Researcher: How does this 67-residue minibinder sit on its target, an archaeal HTH arsR-type domain-containing protein?

Target: MKHKINISQLKKYDINQKIITALADSESRSILFSIIRKGKTATDLSESLKIPLSSVYKKLSDLEDLALILVEKYMISEKGRRFKTYRSRITKAEIIIKKLEPTLRLYGK

Starting design: MKSVEELKKELKELAKEAEKYMKLFKETGDEKYFNKYDELLGKIFKLILELLKRGAIFFFTIRFIFF

Folding the sequences together gives this model.
């Protein structure tokens, strides 16, 4: 039997599928894991995880758009440049697949 | 190309193995077990995406907690 999905349900599935896609990416998972306990800058993540800085910025942008991370602090360097630290919003995730409907439960703190 | 049933079986096996390595990591603190757990998570998520792409009907739950 074919299940007909309304617009609201399609948007929900699309977001949940995007989150699962991000979690399937090893670089994105490494970033998420490393900033649960302590916020880090993009440069910190690039150096510690050995991920090119341009890739780190792209992953951070994607993760922030999915609400998986947030900007923790805005800071100013000794040279006057503004930079950000990022923190994971989640410490636990639960992925539930029932029929064609992926559901995510995200837990903070 | 694996069948939907073969993929579902593989998903269950990967999840069972991932739980084993998370337990070992919690008991020992040895990072090699966390690294294996992380590798299995990647495979699990990719397999979930493949099953969803095929329109497969299945029930699956995974919970992961970080330190």
């Amino acid at each position: 039997m074919k299940h007909k999905i309304n617009i609201s349900q399609l948007k929900k599935y699309d977001i949940n599928q995007k989150i699962i896609t991000a979690l399937a990416d090893s670089e994105s998972r490494s970033i998420l894991f490393s900033i649960i306990r302590k916020g880090k800058t993009a440069t910190d993540l690039s150096e510690s995880l050995k991920i090119p800085l341009s890739s780190v910025y792209k992953k951070l942008s994607d993760l922030e758009d999915l609400a998986l991370i947030l900007v923790e602090k805005y800071m100013i360097s000794e040279k006057g440049r503004r930079f950000k630290t990022y923190r994971s919003r989640i410490t636990k995730a639960e992925i539930i697949i029932k029929k064609l409907e992926p559901t995510l439960r995200l837990y903070g703190k | 190309m694996k069948s939907v049933e073969e993929l579902k079986k593989e998903l269950k096996e990967l999840a069972k193995e991932a739980e084993k390595y998370m337990k070992l990591f919690k008991e020992t603190g040895d990072e090699k077990y966390f690294n294996k757990y992380d590798e299995l998570l990647g495979k699990i998520f990719k397999l979930i995406l493949e099953l969803l792409k095929r329109g497969a009907i299945f029930f699956f739950t995974i919970r992961f907690i970080f330190f």

Modeller: All structures and binding outcomes here are computed, not measured. The binder's strand and flanking loops run along a target strand, with Phe58, Phe60, Ile62, Phe64 and Phe66 making backbone hydrogen bonds to target Lys99, Ile97, Ile95, Ala93 and Thr91. On the binder's second helix, Phe45, Ile48 and Leu49 cover a hydrophobic patch around target Ile20. Binder Phe34 meets target Phe33, and binder Asp38 forms a salt bridge with target Arg29.

Researcher: With that binder as the baseline, what about lysine in place of Leu52 and tyrosine in place of Phe60?

Modeller: The pair is predicted to weaken binding. Leu52 rests against target Pro102, and Phe60 against target Ile97. Adding polar groups at these nonpolar contacts may be costly, but the variant has no reliable pose to show it.

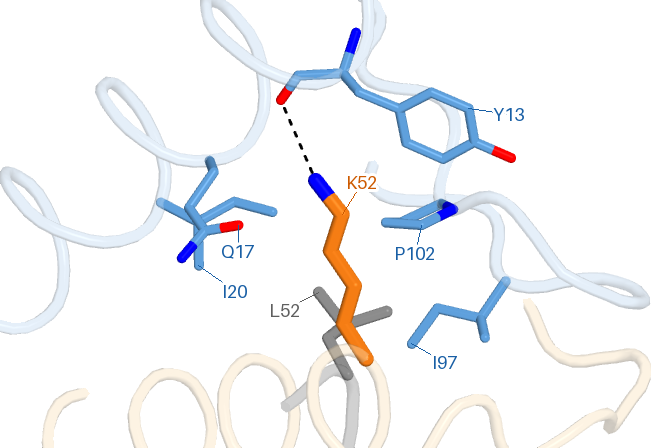
Lysine (orange) in place of Leu52 (gray), with target residues including Ile97 and Pro102 in blue. Dashes in these pictures mark polar contacts in a single prediction; a bond that most other predictions lack is treated as absent in the text.

Researcher: And asparagine in place of Leu49, with glutamine in place of Phe67?

Modeller: This variant is expected to be a weaker binder. Its placement is uncertain, but in the baseline Leu49 covers target Ile20 and Thr21, while Phe67 only grazes target Phe33 and Arg37. Both mutations remove nonpolar surface, and their effects cannot be separated.

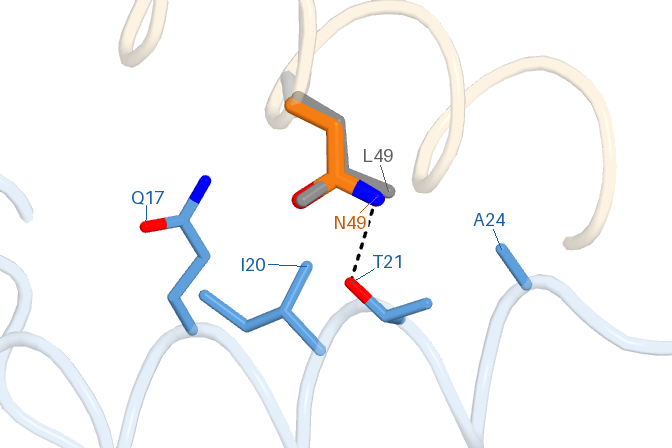
Asparagine in place of Leu49, near target Ile20 and Thr21.

Researcher: What does valine in place of Ile48 do alongside histidine in place of Phe60?

Modeller: Together they are expected to reduce affinity sharply. Both original residues touch target Ile97, and Ile48 also reaches target Ile20. Smaller side chains, one of them polar, may cover these poorly, though no dependable arrangement emerges.

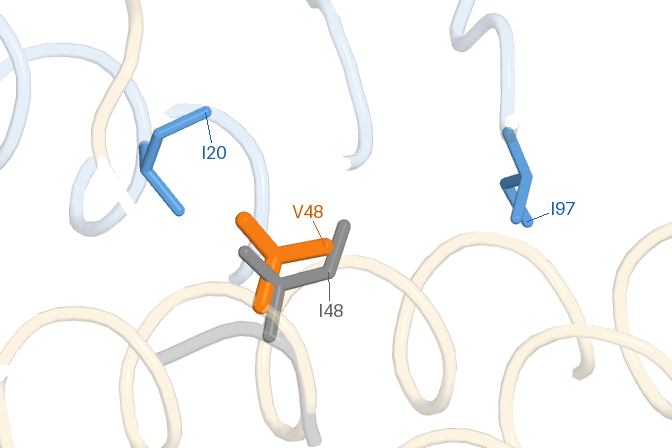
Valine in place of Ile48, with target Ile20 and Ile97.

Researcher: How about tyrosine in place of Thr61?

Modeller: It is predicted to strengthen binding, and becomes the baseline. Threonine hardly reaches the target, whereas tyrosine lies against target Glu94 and Ile96 and hydrogen-bonds to that glutamate. A ring with a polar tip seems to suit this mixed surface.

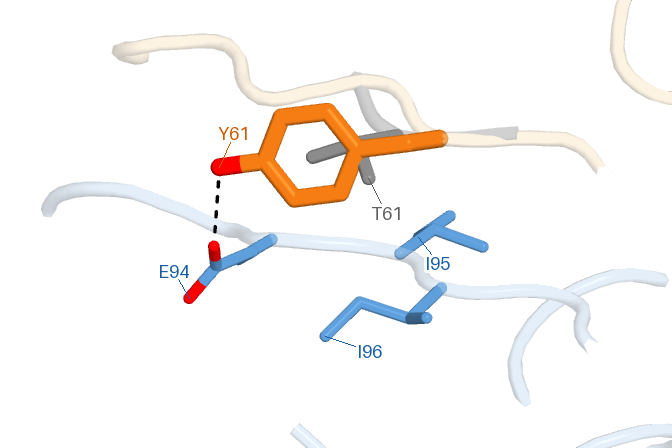
Tyrosine in place of Thr61, beside target Glu94, Ile95 and Ile96.

Researcher: Glutamine in place of Ile48?

Modeller: That is expected to hurt. Isoleucine contacts target Ile20 and Ile97, while glutamine finds no lasting partner. Binder Leu49 also loses target Ile20 and Thr21, and gains elsewhere, such as binder Glu31 meeting target Phe33, apparently fail to compensate.

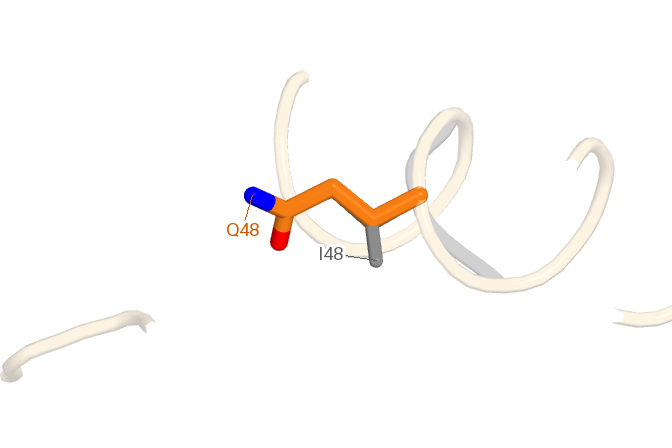
Glutamine in place of Ile48, with the old binder laid onto the new pose.

Researcher: What happens with lysine in place of Leu49?

Modeller: The mutation is predicted to weaken binding greatly. Lysine keeps leucine's contact with target Thr21 but loses target Ile20. Binder Phe45 also leaves that isoleucine, and binder Phe60 stops packing against target Ile97, suggesting that the charge unsettles the wider hydrophobic patch.

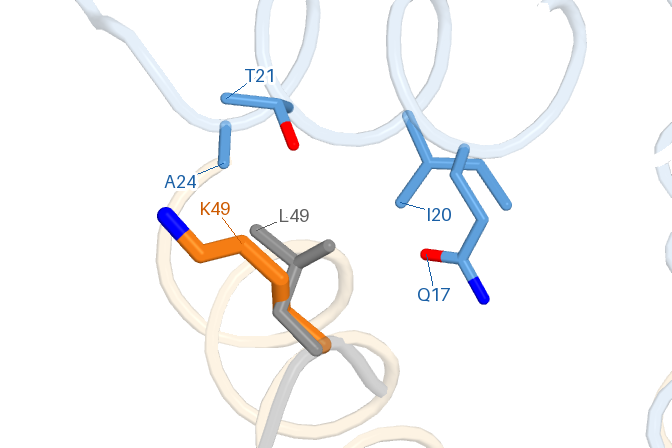
Lysine in place of Leu49, near target Ile20 and Thr21.

Researcher: Take lysine in place of Ile65 and tryptophan in place of Phe67.

Modeller: That variant is expected to be a much weaker binder. In the baseline, Ile65 leans on target Lys92, and Phe67 brushes target Ile36 and Arg37. Repulsion between lysines or crowding by tryptophan could contribute, but the new pose is too uncertain to tell.

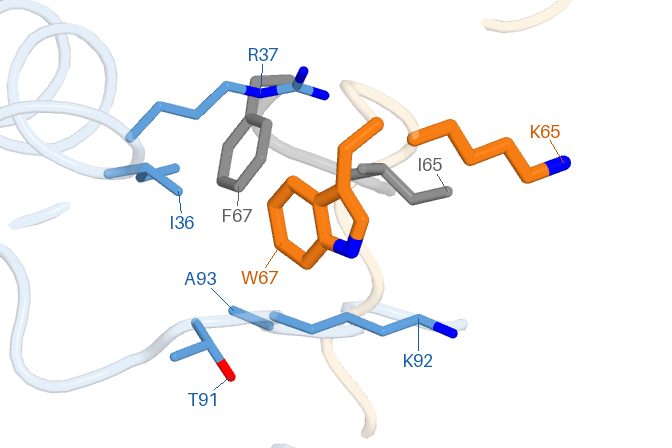
Lysine in place of Ile65 and tryptophan in place of Phe67, with target Ile36, Arg37 and Lys92.

Researcher: And leucine in place of Phe58?

Modeller: It is expected to hurt badly. Phe58 lies against target Ile97 and bonds to the backbone of target Lys99; with leucine, the binder cannot be placed reliably. Since leucine is also hydrophobic, shape or reach probably matters here.

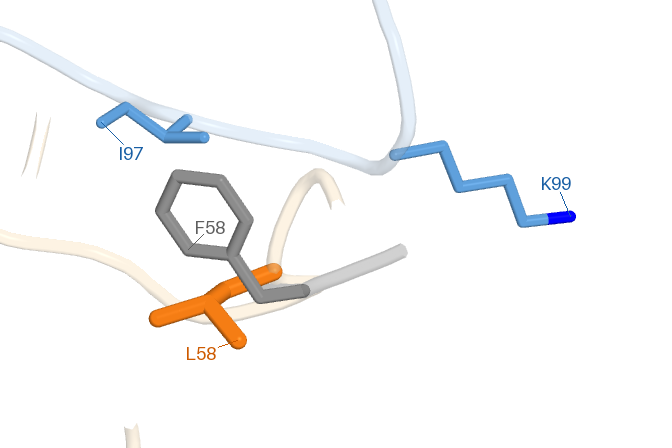
Leucine in place of Phe58, beside target Ile97 and Lys99.

Researcher: What about asparagine in place of Leu52 with valine in place of Ile65?

Modeller: They are expected to reduce affinity substantially. Leu52 has no persistent target contact in this baseline, and Ile65 touches target Lys92. The variant lacks a trustworthy pose, and those contacts do not explain so large an effect.

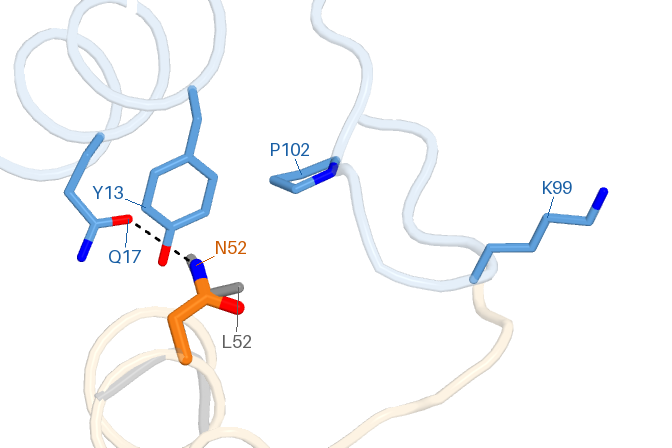
Asparagine in place of Leu52, with target Tyr13, Gln17, Lys99 and Pro102.

Researcher: Tyrosine in place of Phe58, plus asparagine in place of Phe60?

Modeller: This combination is predicted to weaken binding severely. Both phenylalanines press on target Ile97 while their backbones pair with the target. More polar replacements may disturb that arrangement, although where the variant sits is unclear.

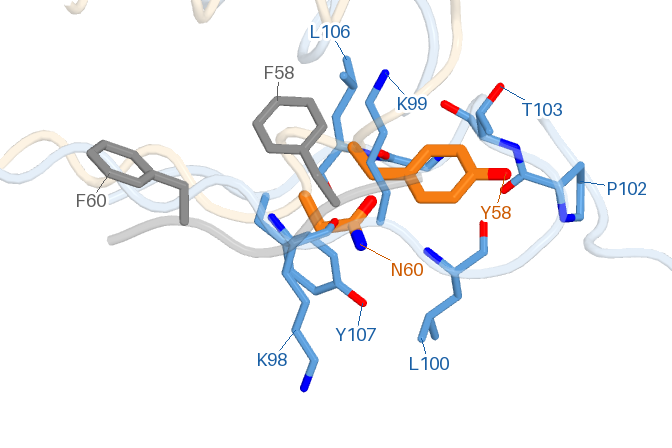
Tyrosine in place of Phe58 and asparagine in place of Phe60, laid onto the earlier pose near target Lys98, Lys99 and Pro102.

Researcher: How does tyrosine in place of Phe45 fare?

Modeller: The result is expected to be a far weaker binder. Phe45 nestles among target Ile20, Leu23, Ala24 and Ile95. No convincing pose remains, plausibly because this nonpolar pocket offers the added hydroxyl neither room nor a partner.

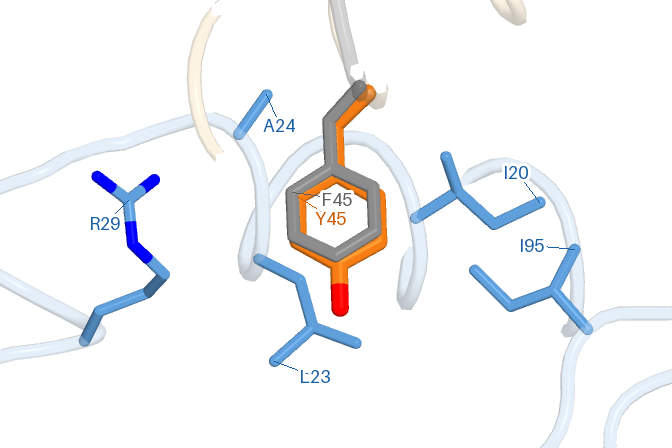
Tyrosine in place of Phe45, among target Ile20, Leu23, Ala24 and Ile95.

Researcher: And glutamate in place of Phe60?

Modeller: That is expected to reduce affinity greatly. Phe60 meets target Ile97 through both packing and a backbone hydrogen bond. The variant's placement is unresolved, but burying a charge against isoleucine is likely to be costly.

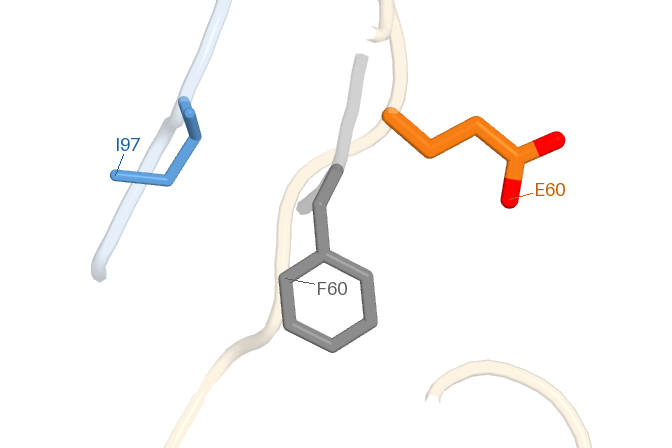
Glutamate in place of Phe60, laid onto the earlier pose beside target Ile97.

Researcher: What does proline in place of Lys46 do?

Modeller: It is expected to hurt. Proline settles against target Ala24, which lysine only skims, and binder Leu41 gains target Arg29. However, binder Phe45 and Ile48 lose target Ile20, and binder Ile57 loses target Lys99. Proline lacks a backbone hydrogen-bond donor and may distort the helix.

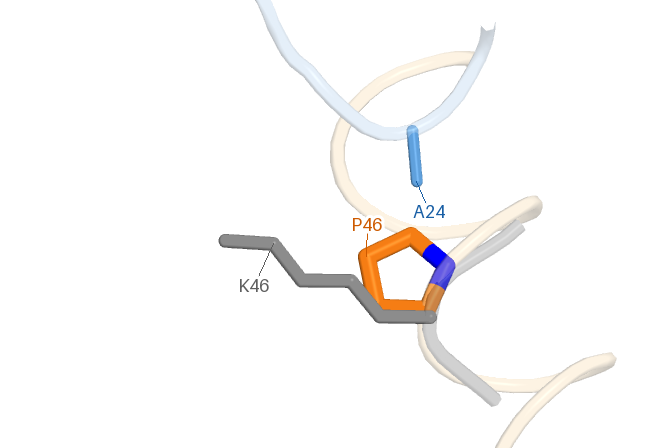
Proline in place of Lys46, next to target Ala24.

Researcher: Methionine in place of Phe60, together with alanine in place of Ile65?

Modeller: These are predicted to weaken binding considerably. Methionine keeps the backbone bond to target Ile97 but loses the packing, and alanine gives up target Lys92. Binder Phe58 also loses its backbone bond to target Lys99, so side-chain packing may help hold the strands together.

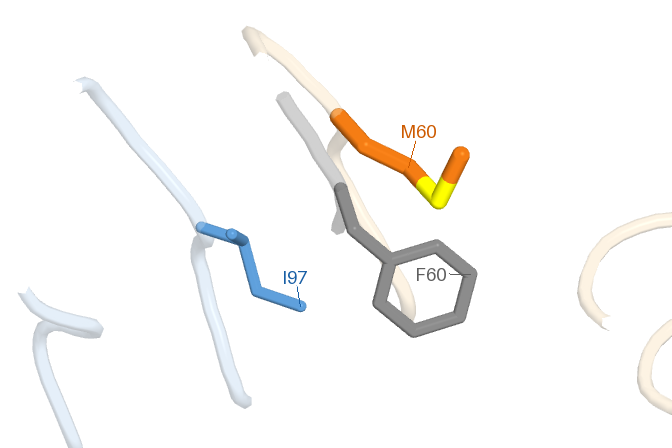
Methionine in place of Phe60, beside target Ile97.

Researcher: What about methionine in place of Ile62?

Modeller: This is expected to enhance affinity, and it is carried forward. The backbone bond to target Ile95 stays, but packing against that residue disappears, and binder Ile48 loses target Ile97. The contacts do not explain the gain.

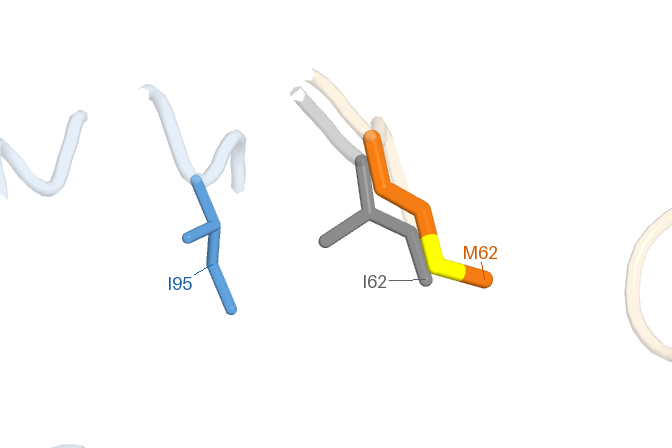
Methionine in place of Ile62, beside target Ile95.

Researcher: And leucine in place of Phe45 with methionine in place of Phe58?

Modeller: The variant is expected to be a stronger binder and becomes the baseline. Leu45 retains target Ile20, Leu23 and Ala24 but not Ile95, while Met58 preserves the contacts with target Ile97 and Lys99. Binder Ile48 shifts from target Ile20 to Ile95 and Ile97, and binder Ile57 gains target Leu100. The hydrophobic cluster may fit better, though neither mutation can be credited alone.

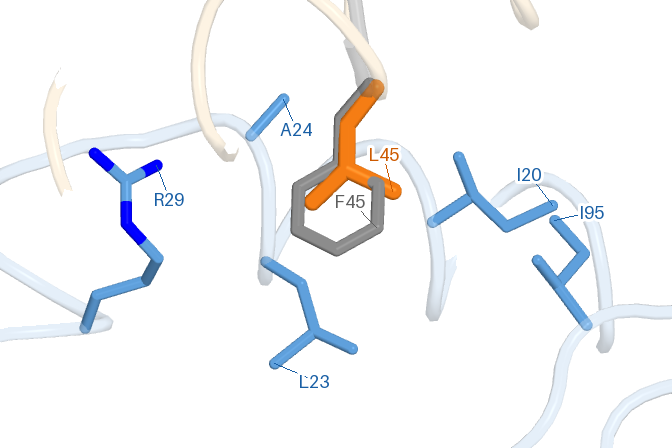
Leucine in place of Phe45, among target Ile20, Leu23, Ala24 and Ile95.

Researcher: How about tyrosine in place of Phe59 and isoleucine in place of Arg63?

Modeller: The pair is expected to help, so both join the baseline. Tyr59 keeps the contact with target Lys98 and adds target Lys99. Ile63 rests against target Glu94, as arginine does in the preceding baseline, where the starting design's salt bridge between them is already absent. Better packing along these charged residues' carbon chains may explain the joint gain.

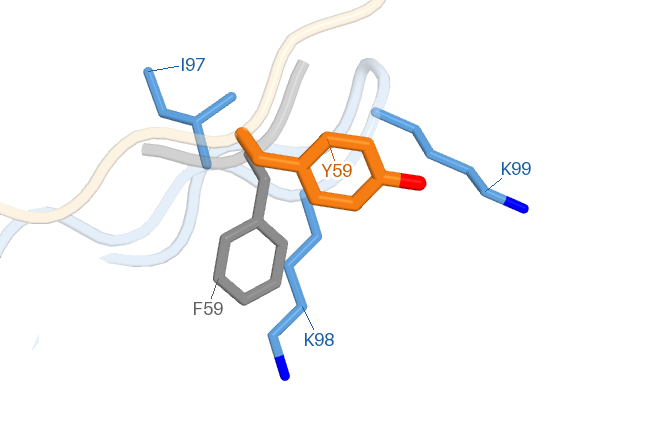
Tyrosine in place of Phe59, with target Ile97, Lys98 and Lys99.

Researcher: Histidine in place of Phe60, with arginine in place of Ile63?

Modeller: That is predicted to weaken binding sharply. Phe60 contacts target Ile97 and Ile63 contacts target Glu94, but the variant has no well-defined pose. Earlier baselines accommodate arginine, which casts suspicion on histidine without isolating it.

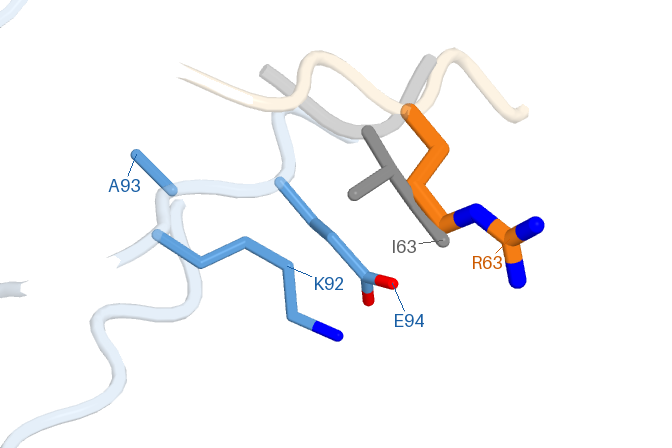
Arginine in place of Ile63, near target Lys92, Ala93 and Glu94.

Researcher: And methionine in place of Ile65 with leucine in place of Phe66?

Modeller: Affinity is expected to stay about the same, so the baseline stands. Met65 packs against target Lys92, which isoleucine now only grazes. Leu66 keeps the backbone bond to target Thr91 and much of phenylalanine's packing, but loses target Leu23 and Ala93. Gain and loss may cancel.

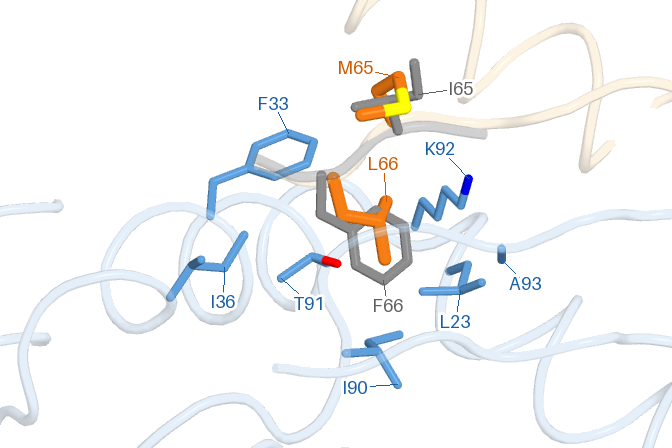
Methionine in place of Ile65 and leucine in place of Phe66, with target Leu23, Phe33, Thr91 and Lys92.

Researcher: Which design is best overall?

Modeller: The one carrying Leu45, Met58, Tyr59, Tyr61, Met62 and Ile63. It is expected to be a much stronger binder than the start, and its interface is confidently predicted.

Final design: MKSVEELKKELKELAKEAEKYMKLFKETGDEKYFNKYDELLGKILKLILELLKRGAIMYFYMIFIFF

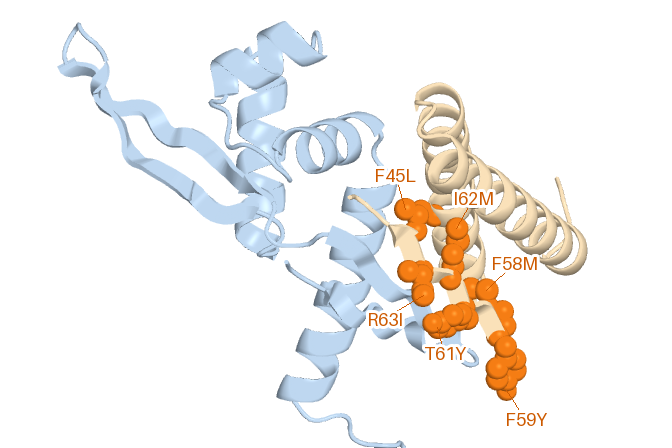
The final complex, with the target pale blue, the binder pale orange and side chains that differ from the start as orange spheres.

Researcher: What does this target want from a binder?

Modeller: The predictions favor backbone pairing along target Thr91 to Lys99, beside a helix covering the patch around target Ile20. On that helix they favor nonpolar Leu45, Ile48 and Leu49. Binder Phe34 and Asp38 also contact the target, though no variant tests them.

Against target Ile97, they favor phenylalanine at binder position 60, where every variant with a replacement fares worse. At binder position 58 they accept phenylalanine, or methionine alongside Leu45. Along the binder strand, they favor Tyr61 over target Glu94 and Ile96, methionine at 62, and Tyr59 with Ile63 as a pair. A large nonpolar residue at binder position 66 covers target Phe33 and Ile90.

In the binder, they disfavor polar or charged side chains at 48, 49 and 60, tyrosine at 45, proline at 46 and leucine at 58.